The target is a stress-response A/B barrel domain-containing protein from Cadophora, possibly just one domain of it: MGGIIRVIMCKIPSEKGQQEFIELYRTMGATAVKDKKPYIVSLTIGVIYPDERSKGFNVVGKTEFKDLDDMKYYEIECEAHQKMKVRAHEIGIEDYILAYYEPAVEVTH

The starting binder is a nanobody of 114 residues: QVQLVESGGGLVQAEGSLRLSCLVSGDIFSVAILGWYRQAPGKQREFVARIFSGGSTYYADSVRGRFTISKDNSKKTLYLQMGSLQPEDTAVYYCRLDDWVSYWGQGTQVTVSS

This is the structural model for those sequences.
Amino acid sequence: MGGIIRVIMCKIPSEKGQQEFIELYRTMGATAVKDKKPYIVSLTIGVIYPDERSKGFNVVGKTEFKDLDDMKYYEIECEAHQKMKVRAHEIGIEDYILAYYEPAVEVTH
Amino acid sequence: QVQLVESGGGLVQAEGSLRLSCLVSGDIFSVAILGWYRQAPGKQREFVARIFSGGSTYYADSVRGRFTISKDNSKKTLYLQMGSLQPEDTAVYYCRLDDWVSYWGQGTQVTVSS
């Protein structure tokens, strides 16, 4: 039984806004807890390389959870995530795409 | 598309009560941060109350103890119960939904007569 991957892609026009959003993820990743213990399996965030096919989306975050219950806790209950959402209103996010899934294939080398 | 429709505004006497509702279309209601703001004529829009997805609430000092924010996820409806209303509470009240992007309703007028 695999974990859950969650991806958010954002359209953030200003480079300052992009860097501020990345710092919000850094703070959230350092402070997110469930029952006073870290529960996020892994987290990455970065600026998307310029490419016309990205359709103006320029920041992508990826978060991994043990299971769907932890992902739902992240969305609804996690104070660190909610604090990030409150601060994100000042970033100037124009649009986002959000997906979460259980990996059907996973290959490592 | 996410759309927000406020209702329940009207004219009420001082010390009276009123309940505002905001019906939200869209599946993000239960995960979003929801809130009420108000704008009196000639003034900037100001924060009134907020409810986080997990249910915790925050209030502006001017309404604490008099107003109660709540929600019903199954009906996708946000509420504001307003009690002990005073003329200075007169404003257009807006609901707001936040999930990385902010969505606003068109507003509902509340008028408190002295």

The site is a helical stretch of the target from E75 to H89, together with neighbours that include I8, F21, I93 and Y96. The nanobody meets it with all three binding loops, CDR1, CDR2 and CDR3. Residues are numbered sequentially along each chain, without an antibody numbering scheme.

All structures and binding changes here are computed by a model, not measured. Each trial edits the best design so far, which we call the parent sequence.

Problem: Would editing CDR3 from D to G at both positions 98 and 99 give a variant preferred over the parent sequence?

Solution: No, the parent is predicted to bind far better. The binder's D99 forms a salt bridge with the target's K85 and hydrogen bonds with its Y96, while D98 only grazes its H89. The variant cannot be placed reliably on the target. Two glycines remove both charges and probably loosen the loop, though we cannot separate their effects.

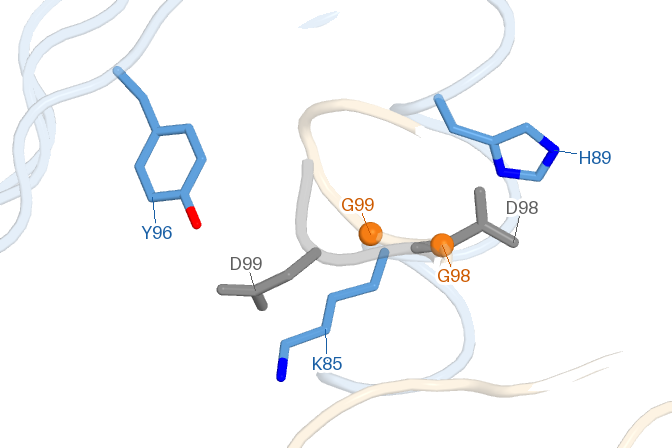
D to G at positions 98 and 99 near the target's K85, H89 and Y96, with old side chains gray, new ones orange and target residues blue. Dashes in these pictures mark polar contacts in a single prediction; only those that persist from model to model count as bonds in the text.

Problem: Is I to V at position 33, in CDR1, favourable or unfavourable for binding?

Solution: Neither; it looks neutral in the prediction. Isoleucine rests against the target's K85 and V86, and the shorter valine against Q82 and V86, so one contact is traded for another. The binder's D99 also ends up near the target's similarly charged E75. The parent stays.

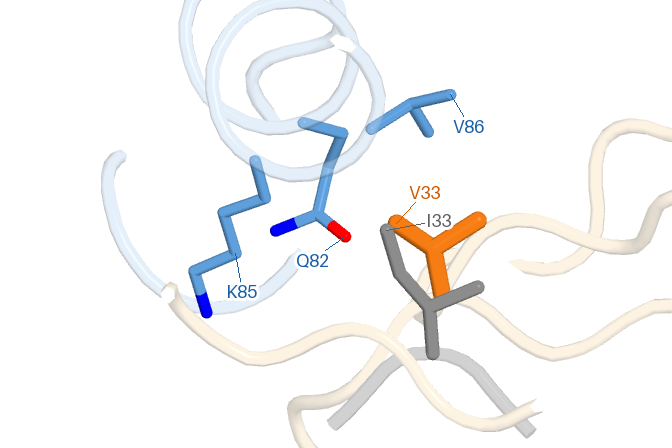
I to V at position 33, with the target's Q82, K85 and V86.

Problem: Gain, loss or no change from I to S at position 28 together with V to S at position 31, both in CDR1?

Solution: A predicted loss. Position 28 gives up a faint contact with the target's Y96. Position 31 keeps its backbone hydrogen bond to the target's K85 but stops leaning on E75. Small polar serines offer less surface to bury, which may explain the pair's cost.

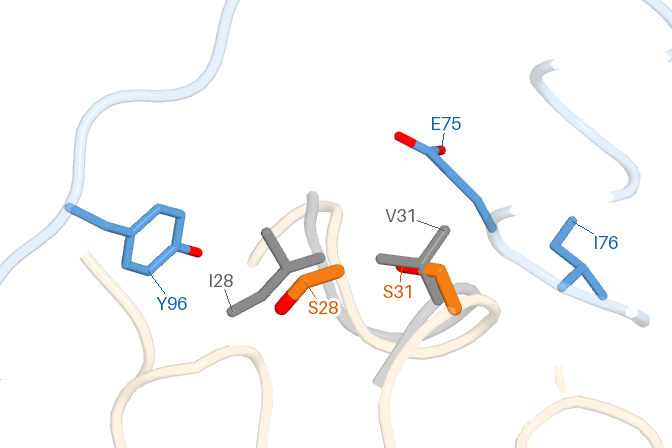
I to S at position 28 and V to S at position 31, with the target's E75, I76 and Y96.

Problem: Would R to P at position 96, at the base of CDR3, engage the target better than the parent sequence?

Solution: No, the parent is expected to bind far better, and the model finds no convincing placement for the variant. The binder's R96 only brushes the target's H89, which seems too little to explain this. Proline restricts the backbone and lacks an amide hydrogen, so it may distort the loop.

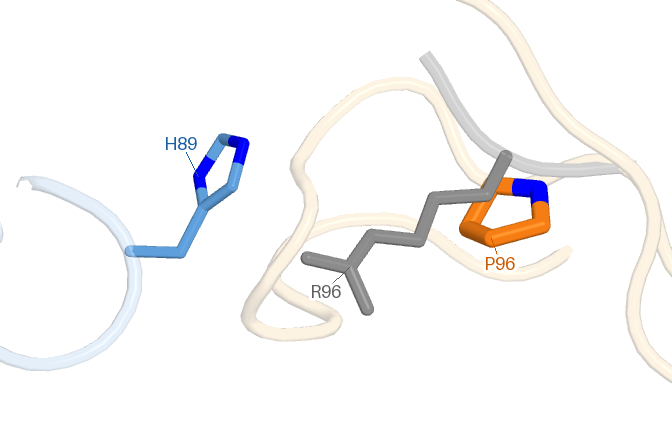
R to P at position 96, laid onto the parent's pose, with the target's H89.

Problem: Is S to K at position 56 in CDR2, combined with V to I at position 101 in CDR3, favourable or unfavourable?

Solution: Favourable, by prediction. Serine makes no lasting contact, whereas lysine just reaches the target's oppositely charged E79. Isoleucine keeps valine's contacts with the target's I93 and Y96 and extends to D95. Either edit could be responsible, and both enter the parent sequence.

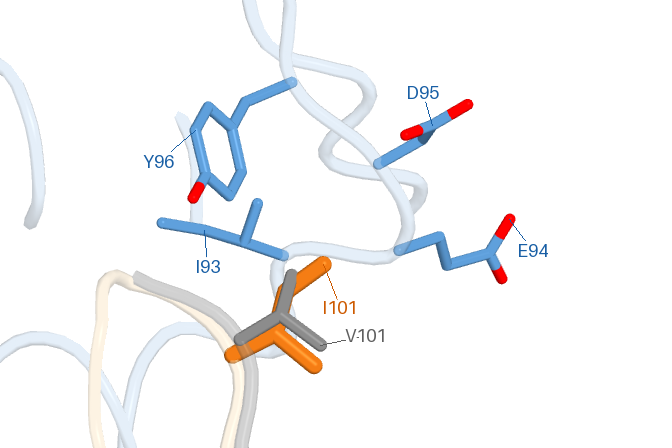
V to I at position 101, with the target's I93, E94, D95 and Y96.

Problem: Gain, loss or no change from K to Y at position 56?

Solution: A computed loss. The light contact with the target's E79 disappears, and tyrosine finds no steady partner. A flexible, positive side chain probably suits this acidic neighbour better than a neutral ring, so lysine stays.

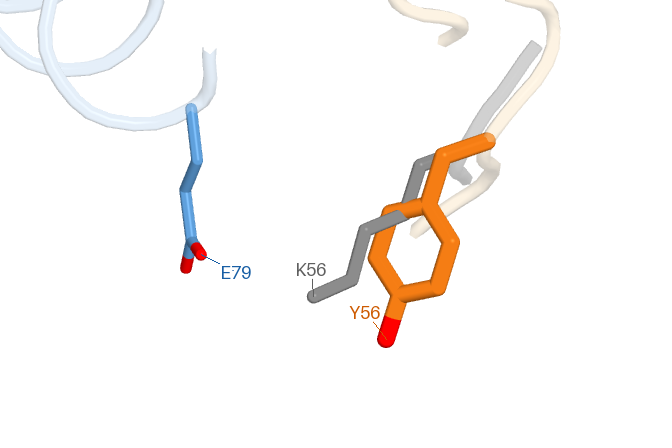
K to Y at position 56, with the target's E79.

Problem: Would W to Y at position 100, in CDR3, be preferred over the parent sequence?

Solution: Yes, it is predicted to bind better. Tryptophan fills a pocket lined by the target's I8, F21, H81, M84, K85, A88, I93 and Y96. Tyrosine gives up A88 and I93 but keeps much of that lining and adds hydrogen bonds to R6 and H81. A ring tipped with a hydroxyl seems to satisfy both the greasy walls and the polar groups.

Elsewhere, the binder's I33 and S53 gain contacts with the target's Q82, and its S102 hydrogen bonds to H89, while its V31 leaves E75. Y100 is carried forward.

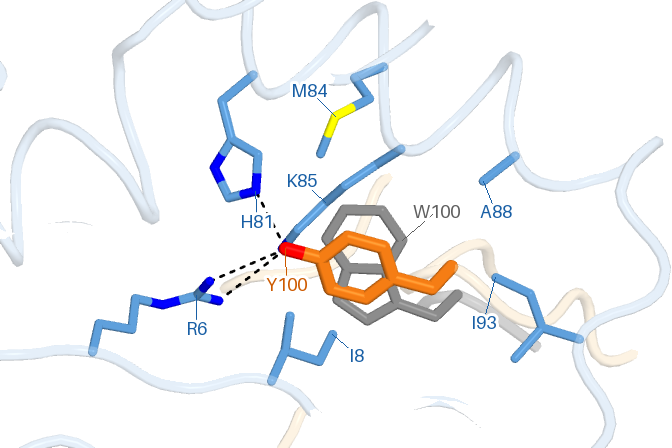
W to Y at position 100, with the target's R6, I8, H81, M84, K85, A88 and I93.

Problem: Is S to T at position 53 in CDR2, together with S to D at position 102 in CDR3, favourable or unfavourable?

Solution: Strongly unfavourable in the model. Threonine retains hydrogen bonds to the target's I76 and Q82, but the backbone bond to Q82 goes, as does the one between the binder's G54 and the target's I76. Aspartate still touches the target's H89 without serine's hydrogen bond. Polar contacts suffer in both loops, and this trial alone cannot divide the blame.

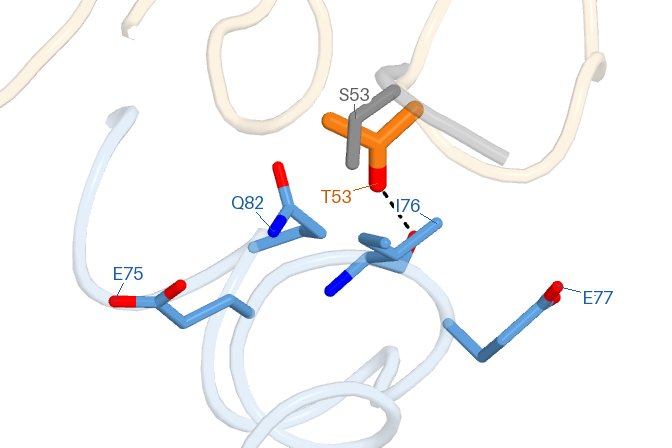
S to T at position 53, with the target's E75, I76, E77 and Q82.

Problem: Gain, loss or no change from F to W at position 52, in CDR2?

Solution: No real change is predicted. Phenylalanine lies against the target's Q82, and the larger ring spreads to E79 and K83 too. The binder's S53 gains a hydrogen bond to the target's E75 backbone, but its S102 loses hold of H89. These changes may cancel, and F52 stays.

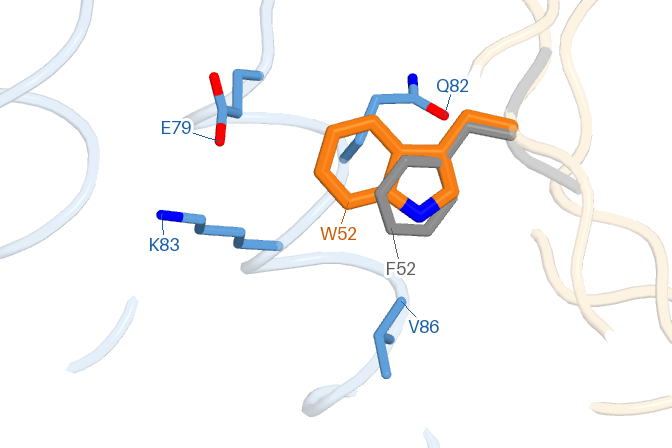
F to W at position 52, with the target's E79, Q82, K83 and V86.

Problem: Would V to S at position 31 plus I to N at position 101 be preferred over the parent sequence?

Solution: No, the parent is predicted to bind far better, and the variant's position on the target is uncertain. In the parent, V31 bonds through its backbone to the target's K85, and I101 covers the target's I93, D95 and Y96. Polar asparagine plausibly suits that partly greasy patch poorly, but serine at 31 was also in an earlier losing pair.

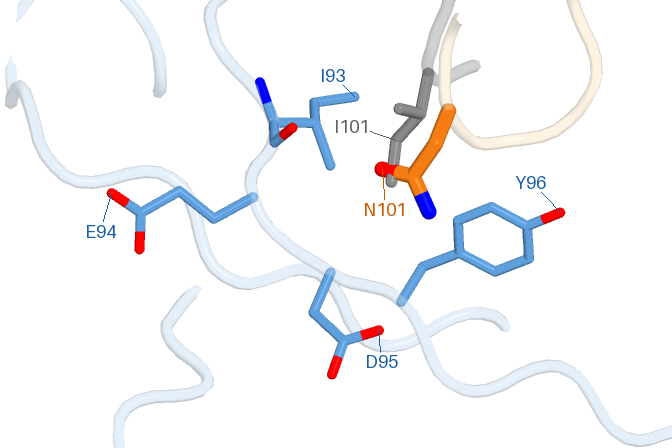
I to N at position 101, laid onto the parent's pose, with the target's I93, E94, D95 and Y96.

Problem: Is S to T at position 53, on its own, favourable or unfavourable?

Solution: Unfavourable, the model predicts. Threonine makes the same contacts with the target's I76 and Q82 as serine, so these do not explain the result; perhaps its extra methyl group fits awkwardly. The loss is smaller than when aspartate at 102 came with it, suggesting that edit added its own cost.

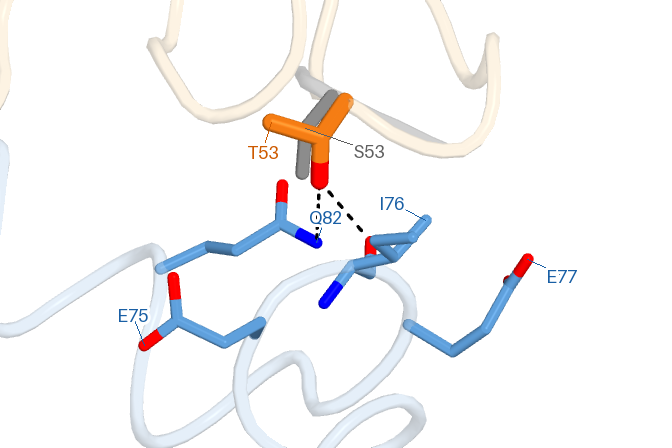
S to T at position 53, with the target's E75, I76, E77 and Q82.

Problem: Gain, loss or no change from S to G at position 53 with I to L at position 101?

Solution: A modelled loss. Glycine has no hydroxyl and keeps only the backbone hydrogen bond to the target's Q82, letting go of I76. Leucine retains isoleucine's contacts and adds the target's E94. Meanwhile the binder's Y100 and S102 lose their hydrogen bonds to the target's R6 and H89. The missing bonds may matter, but neither edit is isolated.

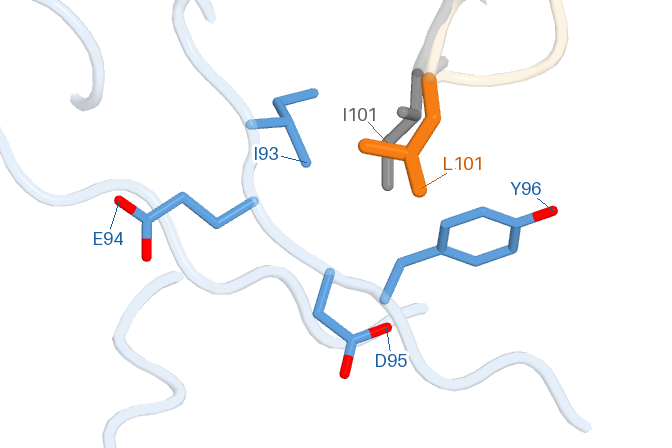
I to L at position 101, with the target's I93, E94, D95 and Y96.

Problem: Would S to K at position 102 engage the target better than the parent sequence?

Solution: No, the parent is expected to bind better. Lysine touches the target's H89 but lacks serine's hydrogen bond, just as aspartate did. The binder's V31 regains the target's E75, but its I33 slips off K85 and V86, and its R50 off V86. A small hydroxyl seems a better fit here than either charge.

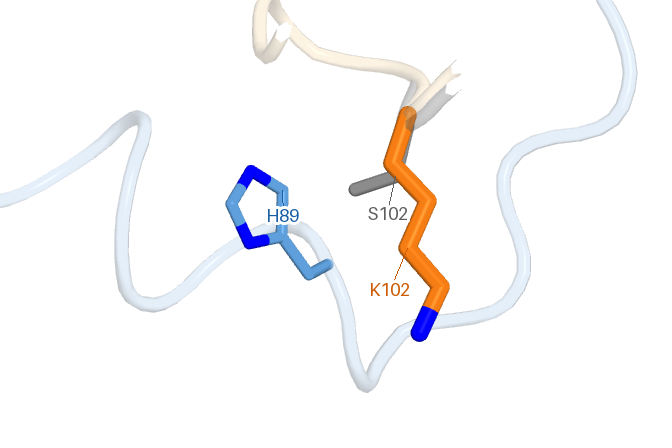
S to K at position 102, with the target's H89.

Problem: Is F to S at position 52, together with Y to S at position 100, favourable or unfavourable?

Solution: Very unfavourable by prediction, with no dependable bound arrangement emerging. The pair removes one ring from the target's Q82 and another from the pocket around its I8 and F21. Serine is probably too short to replace that buried surface or reach the target's R6 and H81, though each edit's share is unknown.

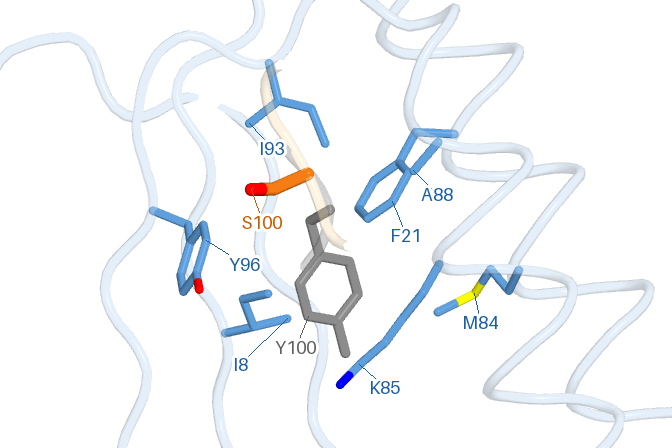
Y to S at position 100, laid onto the parent's pose, with the target's I8, F21, M84, K85, A88, I93 and Y96.

Problem: Gain, loss or no change from R to Y at position 50 with S to D at position 53, both in CDR2?

Solution: A large predicted loss, and the model cannot settle where the variant sits. In the parent, R50 rests on the target's V86, and S53 hydrogen bonds to the target's I76 backbone and Q82. Aspartate brings negative charge toward the target's acidic E75 and may be repelled, but the tyrosine could also be at fault.

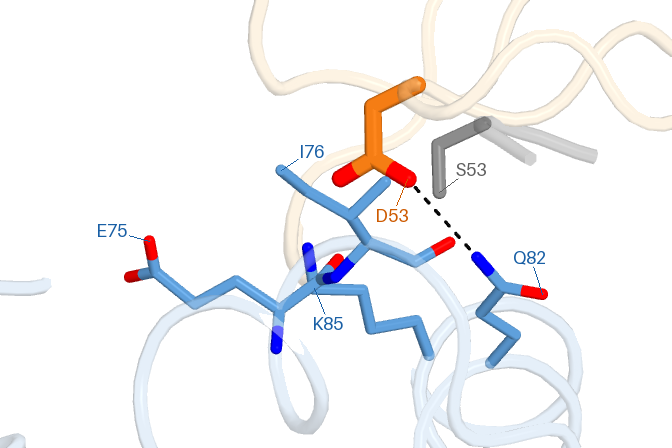
S to D at position 53, with the target's E75, I76, Q82 and K85.

Problem: Would Y to A at position 100 be preferred over the parent sequence?

Solution: No, the parent is computed to bind better. Alanine touches only the target's Y96, losing the rest of the pocket and the hydrogen bonds to R6 and H81. The binder's S53 also loses its backbone bond to the target's Q82, and its S102 leaves H89. The ring may therefore help seat the wider interface.

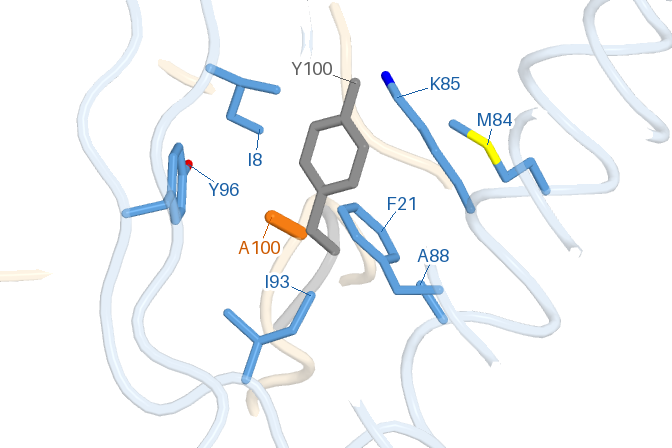
Y to A at position 100, with the target's I8, F21, M84, K85, A88, I93 and Y96.

Problem: Is I to E at position 33 favourable or unfavourable?

Solution: Unfavourable in the prediction. Isoleucine now nestles against the target's Q82, K85 and V86, whereas glutamate only skims Q82 and V86 and forms no salt bridge with K85. The binder's V31 regains the target's E75, but its R50, S53 and R96 each lose a contact. A charge beside the target's hydrophobic V86 is probably costly.

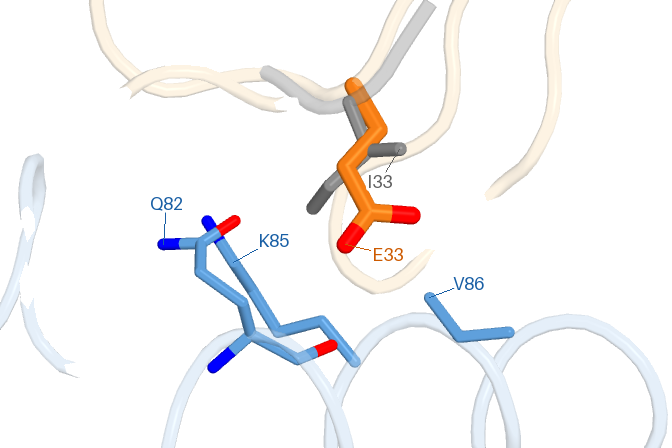
I to E at position 33, with the target's Q82, K85 and V86.

Problem: Gain, loss or no change from Y to V at position 100?

Solution: A predicted loss. Valine touches the target's I8, I93 and Y96 but misses F21 and cannot hydrogen bond to R6 or H81. The binder's K56 loses a salt bridge with the target's E79, its S53 and D99 lose hydrogen bonds, and D99 nears the target's negative E75. Being hydrophobic is apparently not enough without a ring's reach.

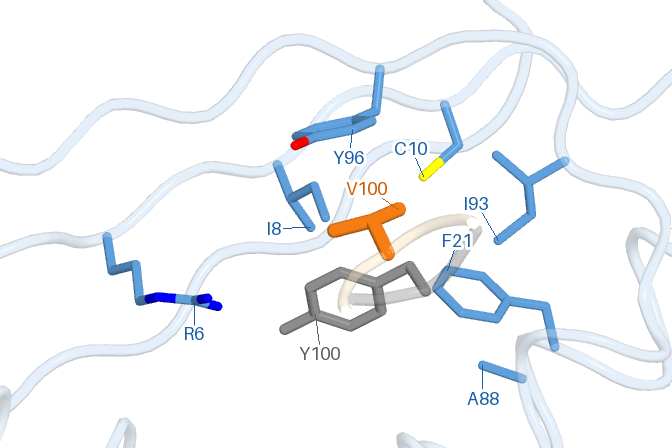
Y to V at position 100, with the target's R6, I8, C10, F21, A88, I93 and Y96.

Problem: Would I to V at position 33, made in the current parent sequence, be preferred over it?

Solution: Yes, it is predicted to bind far better, and the edit is kept. Valine holds on to the target's Q82 and V86 and releases K85. The binder's V31 regains the target's E75, and its F52 spreads onto E79 and K83, so the smaller side chain may let both loops settle closer. This same edit was neutral before K56, Y100 and I101 arrived, which suggests its value depends on the surrounding sequence.

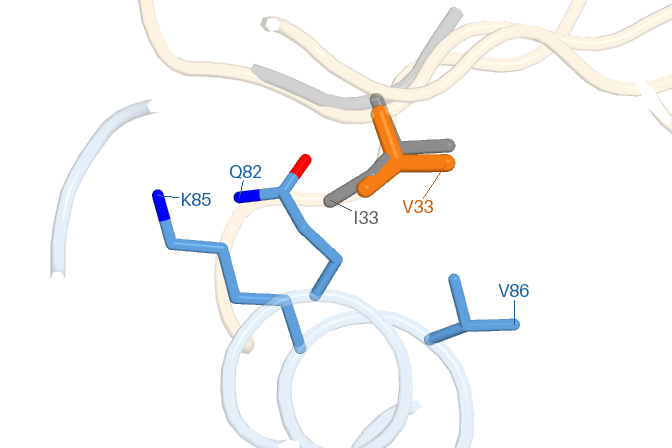
I to V at position 33, with the target's Q82, K85 and V86.

That variant is the best design overall, with a confidently modelled interface and far better predicted binding than the start. It carries I to V at position 33, S to K at position 56, W to Y at position 100 and V to I at position 101: QVQLVESGGGLVQAEGSLRLSCLVSGDIFSVAVLGWYRQAPGKQREFVARIFSGGKTYYADSVRGRFTISKDNSKKTLYLQMGSLQPEDTAVYYCRLDDYISYWGQGTQVTVSS

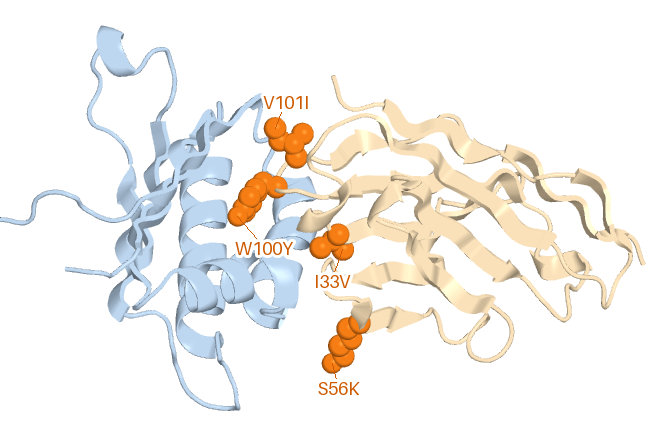
The whole final complex, with the target pale blue, the binder pale orange and side chains that differ from the start as orange spheres.

So what does this target want? In CDR3, the predictions favor an aromatic ring at binder position 100, best of all tyrosine, which fills the pocket at the target's I8 and F21 and hydrogen bonds to its R6 and H81. They favor serine at 102 facing the target's H89. The best design also keeps aspartate at 99 against the target's K85 and a hydrophobic residue at 101 over its I93 and Y96, although those positions were only edited in pairs.

Along the helix, the predictions favor a compact hydrophobic residue at binder position 33 beside the target's V86, serine at 53 bonding to its I76 and Q82, and lysine at 56 near its E79. Valine stays at 31, and either phenylalanine or tryptophan serves at 52.

They disfavor small side chains at 100, glutamate at 33, tyrosine at 56, charges at 102 and even the modest step to threonine at 53. Proline at 96 and paired glycines at 98 and 99 are also best avoided, probably because CDR3 needs to hold its shape.